# A Nanobody on a Vibrio Monooxygenase: What Does the Site Ask For?

What should a binder do with a leucine that a helix holds out toward it? Grease calls for grease, but this leucine has company: a lysine nearby on the same helix, an acidic loop beyond, and a strand whose backbone can still form hydrogen bonds. The target is a putative quinol monooxygenase from Vibrio, and the binder is a nanobody. Every structure here, and every gain or loss in affinity, is computed; nothing has been measured at the bench.

Target: MSNINIIATLHTSAFSKESVRTAMKTVESLSRLEDGCIKYDLYEISEEFKGLPSTGGDFLVIETWKDQESLDRHAKSEHFLNLVSKFNEEELKITVQIINKLK

Starting nanobody: EVQLAESGGGLVEPGGSLRLSCAASGRVSGIAFRGWGRQAPGKQRELVATIFIGGETIYVDSVKGRFTISRDNAKNTVYLQMNSLKPEDTAVYYCNALYEIDPRTYGVSWGQGTQVTVSS

In silico complex, binder last:
């Protein structure tokens, strides 16, 4: 069985960024405790390269899950549901990519 | 876009029942889950109940056994049956939907809210 690797990019507004930062630190801590969570690491996307073409976003999570069952449990977890229930789509958008290591 | 419209709120005595409805319109095919949250005066909005696309349901502990979320997919409508209501259930109830705004990008839409008041 192959691990599932995910990049989640969080898009915030100027007014919601700090609230999202605080909420995501909680989600990071709780997600790391889930059975089947191999990696859940939160990053802030740097503005130091201003002027380069932008993919957008303010935060990024690099995730690795043991299997689909573990990822499905995460998507139904109280901490994930609490996160998405605190914000509307203008305050938080999440872009999700499933990635595979090239063979 | 997804638009959400709640109805069914009102004033009820302790121990009474109410049924809330939430109709969705617009791009409903991209919805991953629907649910209900509530906000009491002076409190933060809290989760109440969620129904996932596959039909599984999740409730916050304070409403388990009293509230039931259900759906009618033909009408793009979710319901919240609220039984054995308590004064602590007094809040503005909002429905929500997690939906795909753009390919692989998700956000939550919220309705405008419906007031539920439980008082003797």
């Amino acid at each position: 069985m192959s691990n599932i690797n995910i990049i989640a990019t969080l898009h915030t507004s100027a007014f919601s960024k700090e609230s999202v930062r605080t909420a995501m630190k909680t989600v990071e801590s709780l997600s790391r405790l889930e059975d089947g969570c191999i990696k859940y690491d939160l990053y802030e996307i740097s503005e130091e390269f201003k002027g380069l073409p932008s993919t957008g976003g303010d935060f990024l999570v690099i995730e690795t899950w043991k299997d689909q069952e573990s990822l499905d449990r995460h998507a139904k977890s109280e901490h994930f549901l609490n996160l998405v229930s605190k914000f509307n789509e203008e305050e938080l958008k999440i872009t999700v990519q499933i990635i595979n290591k090239l063979k | 876009e997804v638009q959400l419209a709640e109805s069914g709120g009102g004033l009820v005595e302790p121990g009474g029942s109410l049924r809330l409805s939430c109709a969705a319109s617009g791009r409903v095919s991209g919805i991953a889950f629907r649910g209900w949250g509530r906000q009491a005066p002076g409190k933060q909005r809290e989760l109440v109940a969620t129904i996932f696309i596959g039909g599984e349901t999740i409730y916050v502990d304070s409403v388990k056994g009293r509230f039931t979320i259900s759906r009618d997919n033909a009408k793009n409508t979710v319901y919240l049956q609220m039984n054995s209501l308590k004064p602590e259930d007094t809040a503005v109830y909002y429905c929500n939907a997690l939906y795909e705004i753009d390919p692989r990008t998700y956000g939550v839409s919220w309705g405008q809210g419906t007031q539920v008041t439980v008082s003797s």

Numbering simply runs along each chain, not by an antibody scheme.

The leucine is the target's Leu81. In the starting model, the binder's Phe33 (CDR1), Leu47 (framework), and Phe52 and Ile58 (CDR2) all pack against it. Glu56, also in CDR2, forms a salt bridge with the target's Lys76. CDR3 runs along the target strand, its backbone hydrogen-bonded to Ile94 and Val96. This is the first parent; each mutant is judged against the parent of its moment.

## 1. F33I/G107H

What if Phe33 in CDR1 becomes isoleucine while Gly107 in CDR3 becomes histidine? Predicted affinity is much lower, and the parent stays. In the parent, Phe33 packs on the target's Leu81 and Val84, and Gly107 only grazes Glu89 and Leu92. The mutant has no pose the model trusts, so its new contacts can't be read. Isoleucine lacks the aromatic face of phenylalanine, which may matter, but the pair doesn't say which mutation does the harm.

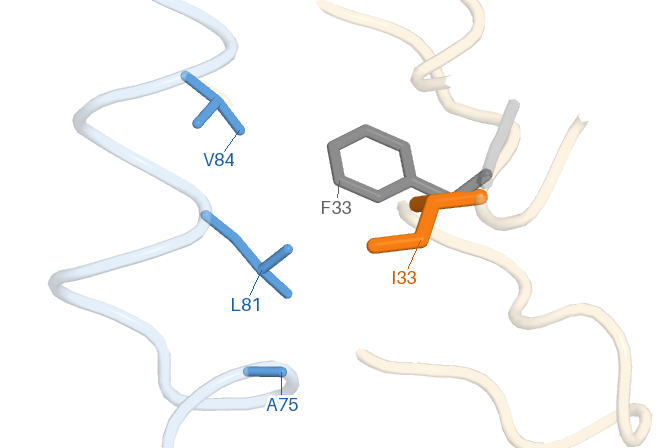
F33I beside the target's Ala75, Leu81 and Val84, with the old side chain in gray, the new one in orange and the target's residues in blue. Only one of the repeated predictions is pictured each time, with dashes for its possible hydrogen bonds; the description keeps to bonds found in a majority of the models.

## 2. R104Q/T105I

Next come two neighbors in CDR3: can Arg104 become glutamine and Thr105 isoleucine? The mutant's predicted affinity is much lower, so the parent is kept. Position 104 holds its backbone hydrogen bonding with the target's Val96. Thr105 had packed on Lys93 and Thr95 and hydrogen-bonded to Thr95; Ile105 keeps only the Lys93 packing. Isoleucine's side chain cannot hydrogen-bond, a likely part of the cost. Tyr106 gains packing on Val96, while Leu47 loses Leu81.

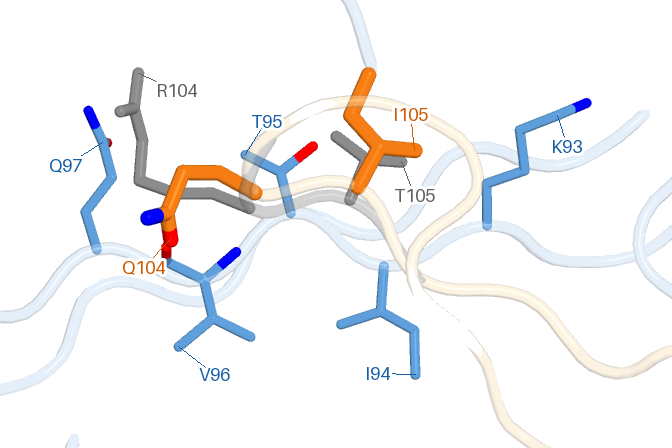
R104Q and T105I beside the target's Lys93, Ile94, Thr95, Val96 and Gln97.

## 3. R104Y/Y106I

Suppose an aromatic ring arrives at CDR3 position 104 as one leaves position 106: what then? Predicted affinity is lower, though the drop is less severe than in the first two mutants, and the parent remains. Both backbone pairings survive, 104 with the target's Val96 and 106 with its Ile94, and Ile106 even packs on Ile94. The contacts don't explain the loss.

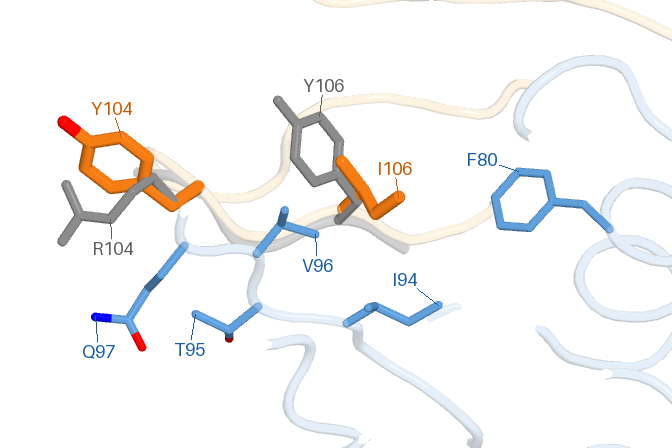
R104Y and Y106I beside the target's Phe80, Ile94, Thr95, Val96 and Gln97.

## 4. F52M/S109D

How does the site take methionine for Phe52 in CDR2, together with aspartate for Ser109 in CDR3? Predicted affinity falls to a much lower level; the parent stands. Phe52 had packed on the target's Lys76 and Leu81, whereas Met52 makes only slight contact with Ala75 and Lys76. Asp109 now sits close to the target's Glu89, and two negative charges should repel. Either change could hurt, and the pair doesn't separate them.

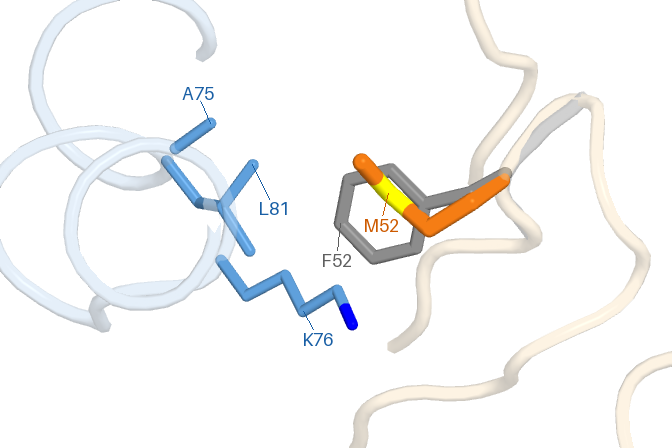
F52M beside the target's Ala75, Lys76 and Leu81.

## 5. Y106D/V108L

What of a charge at CDR3 position 106 and a longer aliphatic chain at 108? Again the parent survives, because the mutant's predicted affinity is much lower. Tyr106 had paired through its backbone with the target's Ile94; Val108 had packed on Val84 and paired through its backbone with Glu89. With the mutant's placement uncertain, neither replacement can be given contacts. Aspartate's charge is probably a poor match for the surroundings of Ile94, but leucine may share the blame.

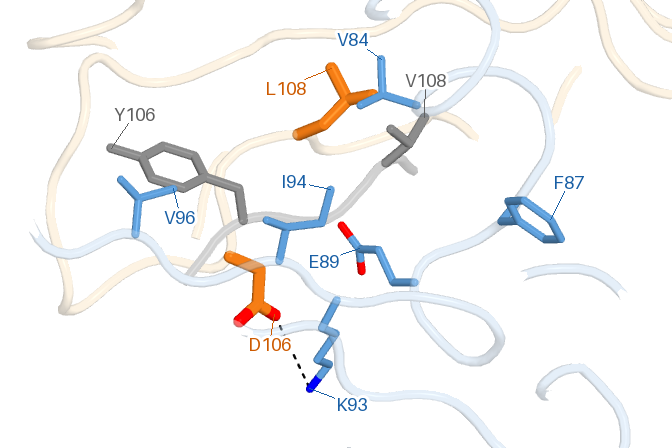
Y106D and V108L beside the target's Val84, Phe87, Glu89, Lys93, Ile94 and Val96.

## 6. F33L/G107I

Might leucine serve at CDR1 position 33, with isoleucine at CDR3 position 107? Much lower predicted affinity is the answer, and the parent is unchanged. Phe33 leaves behind its packing on the target's Leu81 and Val84, Gly107 its light touch on Glu89 and Leu92, and the model offers no reliable replacement for either. A branched side chain where glycine had none may simply be too bulky, though F33L is an equally open suspect.

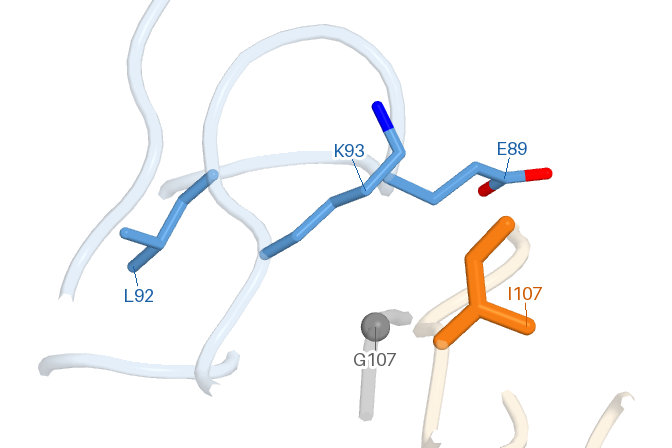
G107I, laid onto the earlier design's pose, beside the target's Glu89, Leu92 and Lys93.

## 7. Y106H/S109F

Does a different ring suit CDR3 position 106 if Ser109 also becomes phenylalanine? The mutant has much lower predicted affinity, and the parent carries on. His106 keeps the backbone hydrogen bonding with the target's Ile94, and Phe109 packs on Glu89, which Ser109 had hardly met. Yet Phe33 loses its packing on Val84, and Tyr99 its hydrogen bond to Glu89. Perhaps the large ring at 109 disturbs its surroundings; the model can't assign the loss to one mutation.

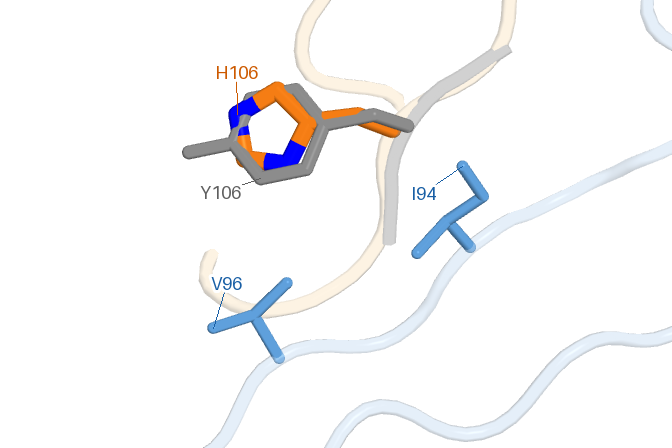
Y106H beside the target's Ile94 and Val96.

## 8. Y99H/V108T

Can two CDR3 residues turn more polar, Tyr99 to histidine and Val108 to threonine? Predicted affinity is essentially unchanged, so the parent stays. His99 preserves the hydrogen bond to the target's Glu89. Thr108 gives up packing on Val84 but bonds through its side chain to that residue's backbone, and keeps its own backbone pairing with Glu89. Around them, Leu98 gains packing on Val84, Ile101 packs on Glu89 and Ser109 bonds to it, while framework Trp110 loses its bond to Phe87's backbone. Gains and losses appear to balance.

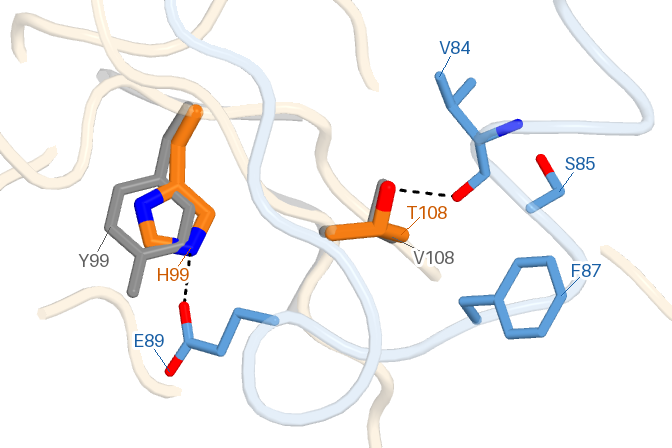
Y99H and V108T beside the target's Val84, Ser85, Phe87 and Glu89.

## 9. Y99V/V108E

The same two CDR3 positions return: what do valine at 99 and glutamate at 108 bring? Predicted affinity is much lower this time, and the parent holds. Tyr99's hydrogen bond to the target's Glu89 and Val108's packing on Val84 have no dependable successors in the model. Glu108 would bring a negative charge to a position that pairs with Glu89, a plausible source of repulsion, although Y99V came along too.

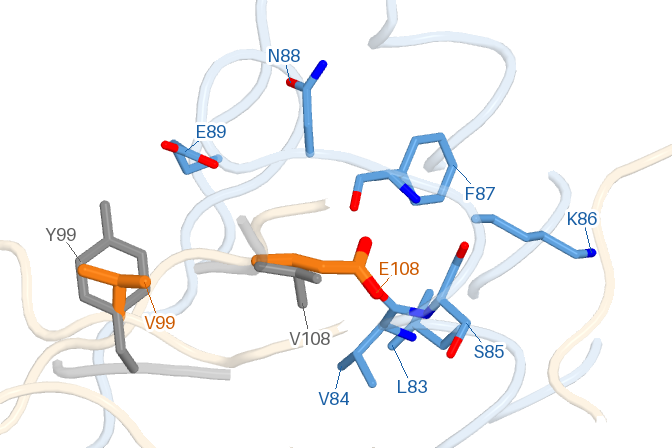
Y99V and V108E, laid onto the earlier design's pose, beside the target's Leu83, Val84, Ser85, Lys86, Phe87, Asn88 and Glu89.

## 10. Y99Q/Y106F

What if Tyr99 becomes glutamine and Tyr106 sheds only its hydroxyl, becoming phenylalanine? Predicted affinity is higher, and this mutant becomes the parent. The surprise is at 99: the hydrogen bond to the target's Glu89 disappears, and Gln99 finds no lasting partner. Phe106 retains the backbone pairing with Ile94. A less polar ring may suit the neighborhood of Ile94 and Val96, but the pair leaves the credit undivided.

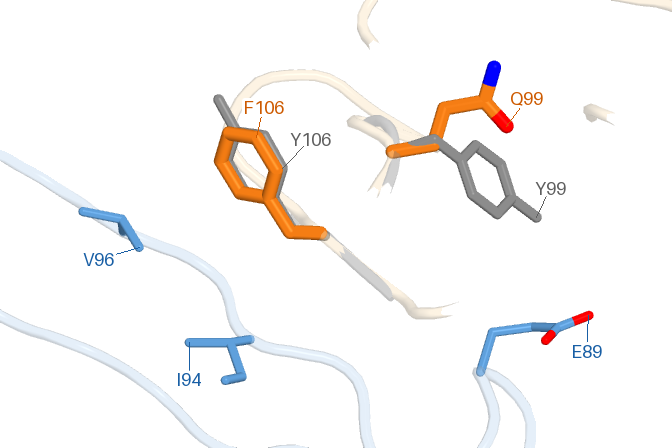
Y99Q and Y106F beside the target's Glu89, Ile94 and Val96.

## 11. T105S/V108Q

How much does one methyl group count at CDR3 position 105, when Val108 also becomes glutamine? The mutant's predicted affinity is much lower than the new parent's, so that parent stays. Thr105 had packed on the target's Lys93 and Thr95 and bonded to Thr95; Val108 had its Val84 packing and Glu89 backbone pairing. None of this can be traced in a mutant whose pose is unsure. Glutamine is longer than valine and may not fit, but serine isn't cleared.

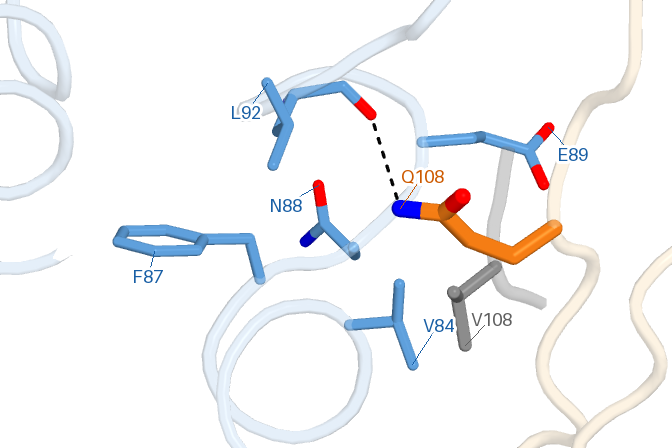
V108Q beside the target's Val84, Phe87, Asn88, Glu89 and Leu92.

## 12. R104Q/G107V

R104Q returns, now with valine for Gly107 in CDR3: does the new company help? Predicted affinity is much lower, and the parent is retained. Gln104 keeps the backbone pairing with the target's Val96 but loses Arg104's packing on it, which Phe106 picks up. Val107 packs on Lys93, just as Ile101 and Thr105 lose their packing there. The added bulk at 107 may be displacing those neighbors.

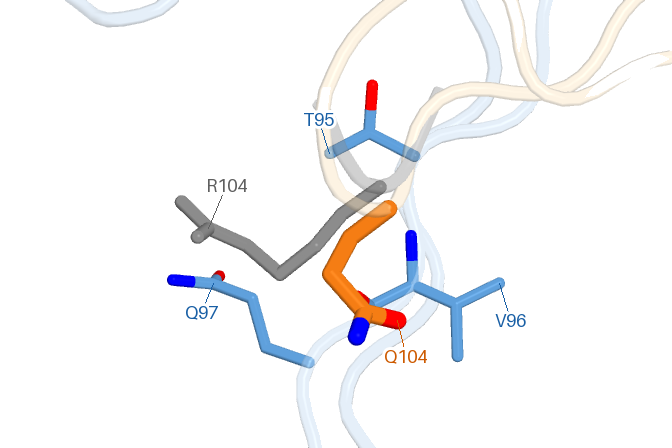
R104Q beside the target's Thr95, Val96 and Gln97.

## 13. F33M/S109R

Could methionine fill CDR1 position 33 while arginine at CDR3 position 109 reaches for an acid? Predicted affinity is much lower; the parent remains. Arg109 does form a salt bridge with the target's Glu89. But Met33 has no steady contact in place of Phe33's packing on Leu81 and Val84, Thr50 loses Leu81, and Thr105 loses Lys93. One new salt bridge evidently doesn't repay those losses.

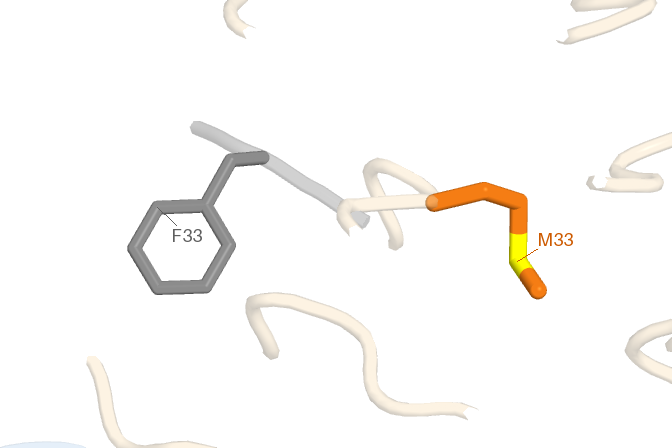
F33M, with the old binder laid onto the new pose and no target residue close enough to be drawn.

## 14. E56D/I101L

What follows from shortening the acid at CDR2 position 56 and reshaping the aliphatic chain at CDR3 position 101? Nearly nothing: predicted affinity is about the same, and the parent is kept. Asp56 maintains both the packing and the salt bridge with the target's Lys76. Leu101 still packs on Lys93 and adds Glu89. Both swaps conserve chemical character, which fits the quiet result.

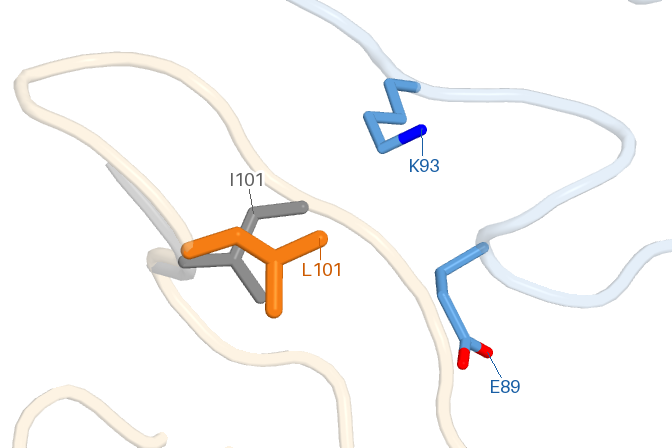
I101L beside the target's Glu89 and Lys93.

## 15. F106V/G107A

Is the ring at CDR3 position 106 needed, and can Gly107 accept a single methyl? The mutant's predicted affinity is much lower, so the parent stays in place. Val106 keeps the backbone pairing with the target's Ile94, and Ala107 packs on Glu89 and Lys93, but Thr105 loses its packing on Lys93. Valine is smaller than phenylalanine and not aromatic, a likely handicap, though even a small addition at 107 could contribute.

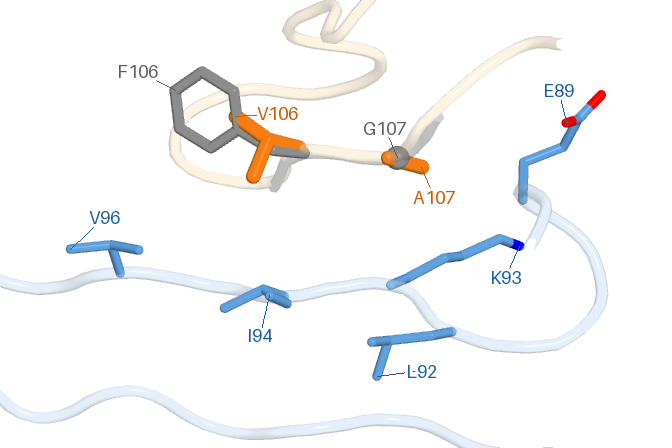
F106V and G107A beside the target's Glu89, Leu92, Lys93, Ile94 and Val96.

## 16. F33H/E56D

What about histidine at CDR1 position 33, with E56D again in CDR2? Here predicted affinity is higher, and the mutant becomes the parent. His33 packs on the target's Leu81 and Val84 as Phe33 did. Asp56 keeps the salt bridge with Lys76 but not the packing. Histidine, unlike isoleucine, leucine or methionine, is aromatic, which may be why it is tolerated here. E56D was neutral beside I101L, a hint that F33H matters more, but not proof.

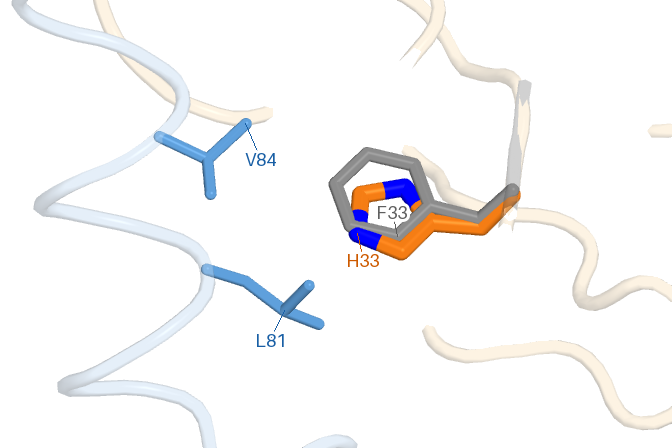
F33H beside the target's Leu81 and Val84.

## 17. I58F/R104G

Can CDR2 take a larger, aromatic side chain at 58 while CDR3 position 104 gives up its side chain altogether? Predicted affinity is higher, and this mutant is the next parent. Ile58 had packed on the target's Leu81; Phe58 covers both Leu81 and Glu78. Gly104 preserves the backbone pairing with Val96, and Leu98 gains packing on Phe80. The broader ring probably helps, though its share can't be separated from that of R104G.

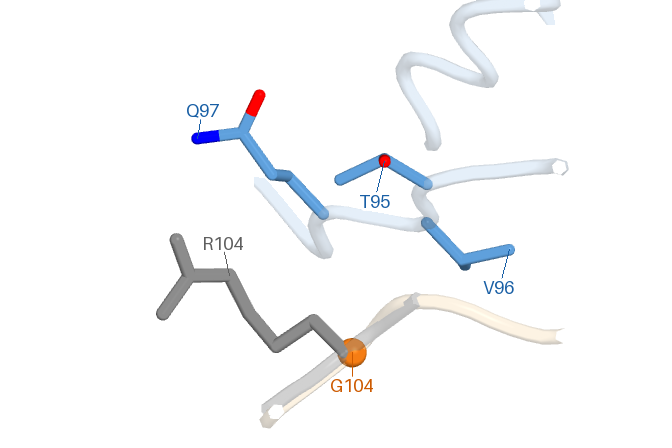
R104G beside the target's Thr95, Val96 and Gln97.

## 18. F52Q/G104E

What if Phe52 in CDR2 becomes glutamine and the new Gly104 in CDR3 becomes glutamate? Predicted affinity is much lower, and the parent stands. Gln52 still packs on the target's Lys76 but loses Leu81, and His33 loses Val84. Glu104 keeps the backbone pairing with Val96; Asp56 gains packing on Lys76, and Thr105 on Thr95. Replacing a greasy ring with a polar chain beside Leu81 is a likely cost, with G104E not excluded.

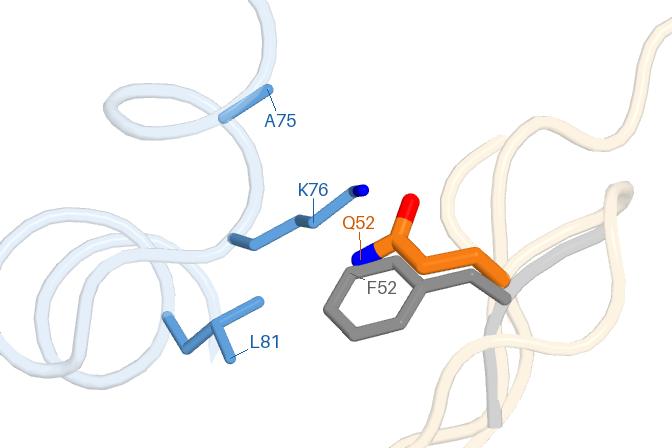
F52Q beside the target's Ala75, Lys76 and Leu81.

## So what does this target want from a binder?

The best design overall is the parent that emerged from I58F/R104G. It carries Y99Q, Y106F, F33H, E56D, I58F and R104G, and its predicted affinity is much higher than the starting design's.

Final nanobody: EVQLAESGGGLVEPGGSLRLSCAASGRVSGIAHRGWGRQAPGKQRELVATIFIGGDTFYVDSVKGRFTISRDNAKNTVYLQMNSLKPEDTAVYYCNALQEIDPGTFGVSWGQGTQVTVSS

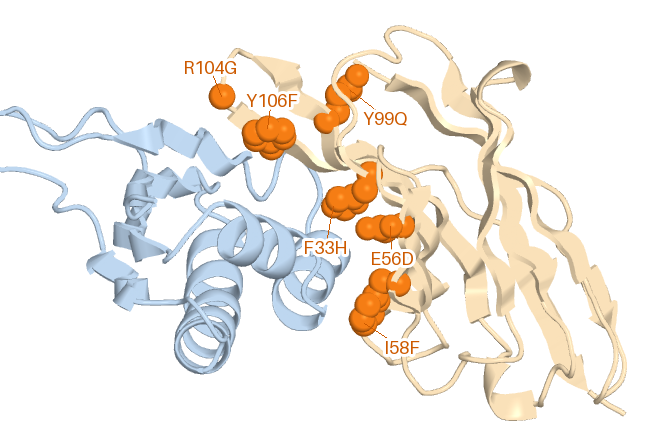
The whole final complex, with the target in pale blue, the binder in pale orange and the side chains that differ from the start as orange spheres.

Where does the interface rest? On the helix, the predictions favor aromatic side chains at binder positions 33, 52 and 58 around the target's Leu81, and a short acid at 56 for Lys76. At 33, isoleucine, leucine and methionine all came with large losses, while histidine came with a gain.

Along the strand, they favor phenylalanine at 106, threonine at 105, and an undisturbed backbone pairing with Ile94 and Val96. That pairing isn't enough alone, since several losing mutants keep it. At 104 the pairing outlasts every side chain tried, and glycine suffices. Position 101 accepts either isoleucine or leucine.

Near Glu89, compact residues look best: valine or threonine at 108, serine at 109 and glycine at 107. Longer chains at 108, and everything tried at 107 or 109, came with large losses. Position 99 needs no bond to Glu89.

What should be avoided? Extra acids near Glu89, bulk at 107, and trading the ring at 52 for a flexible chain. Because the mutations always came in pairs, these remain leanings of the model, best tested one position at a time.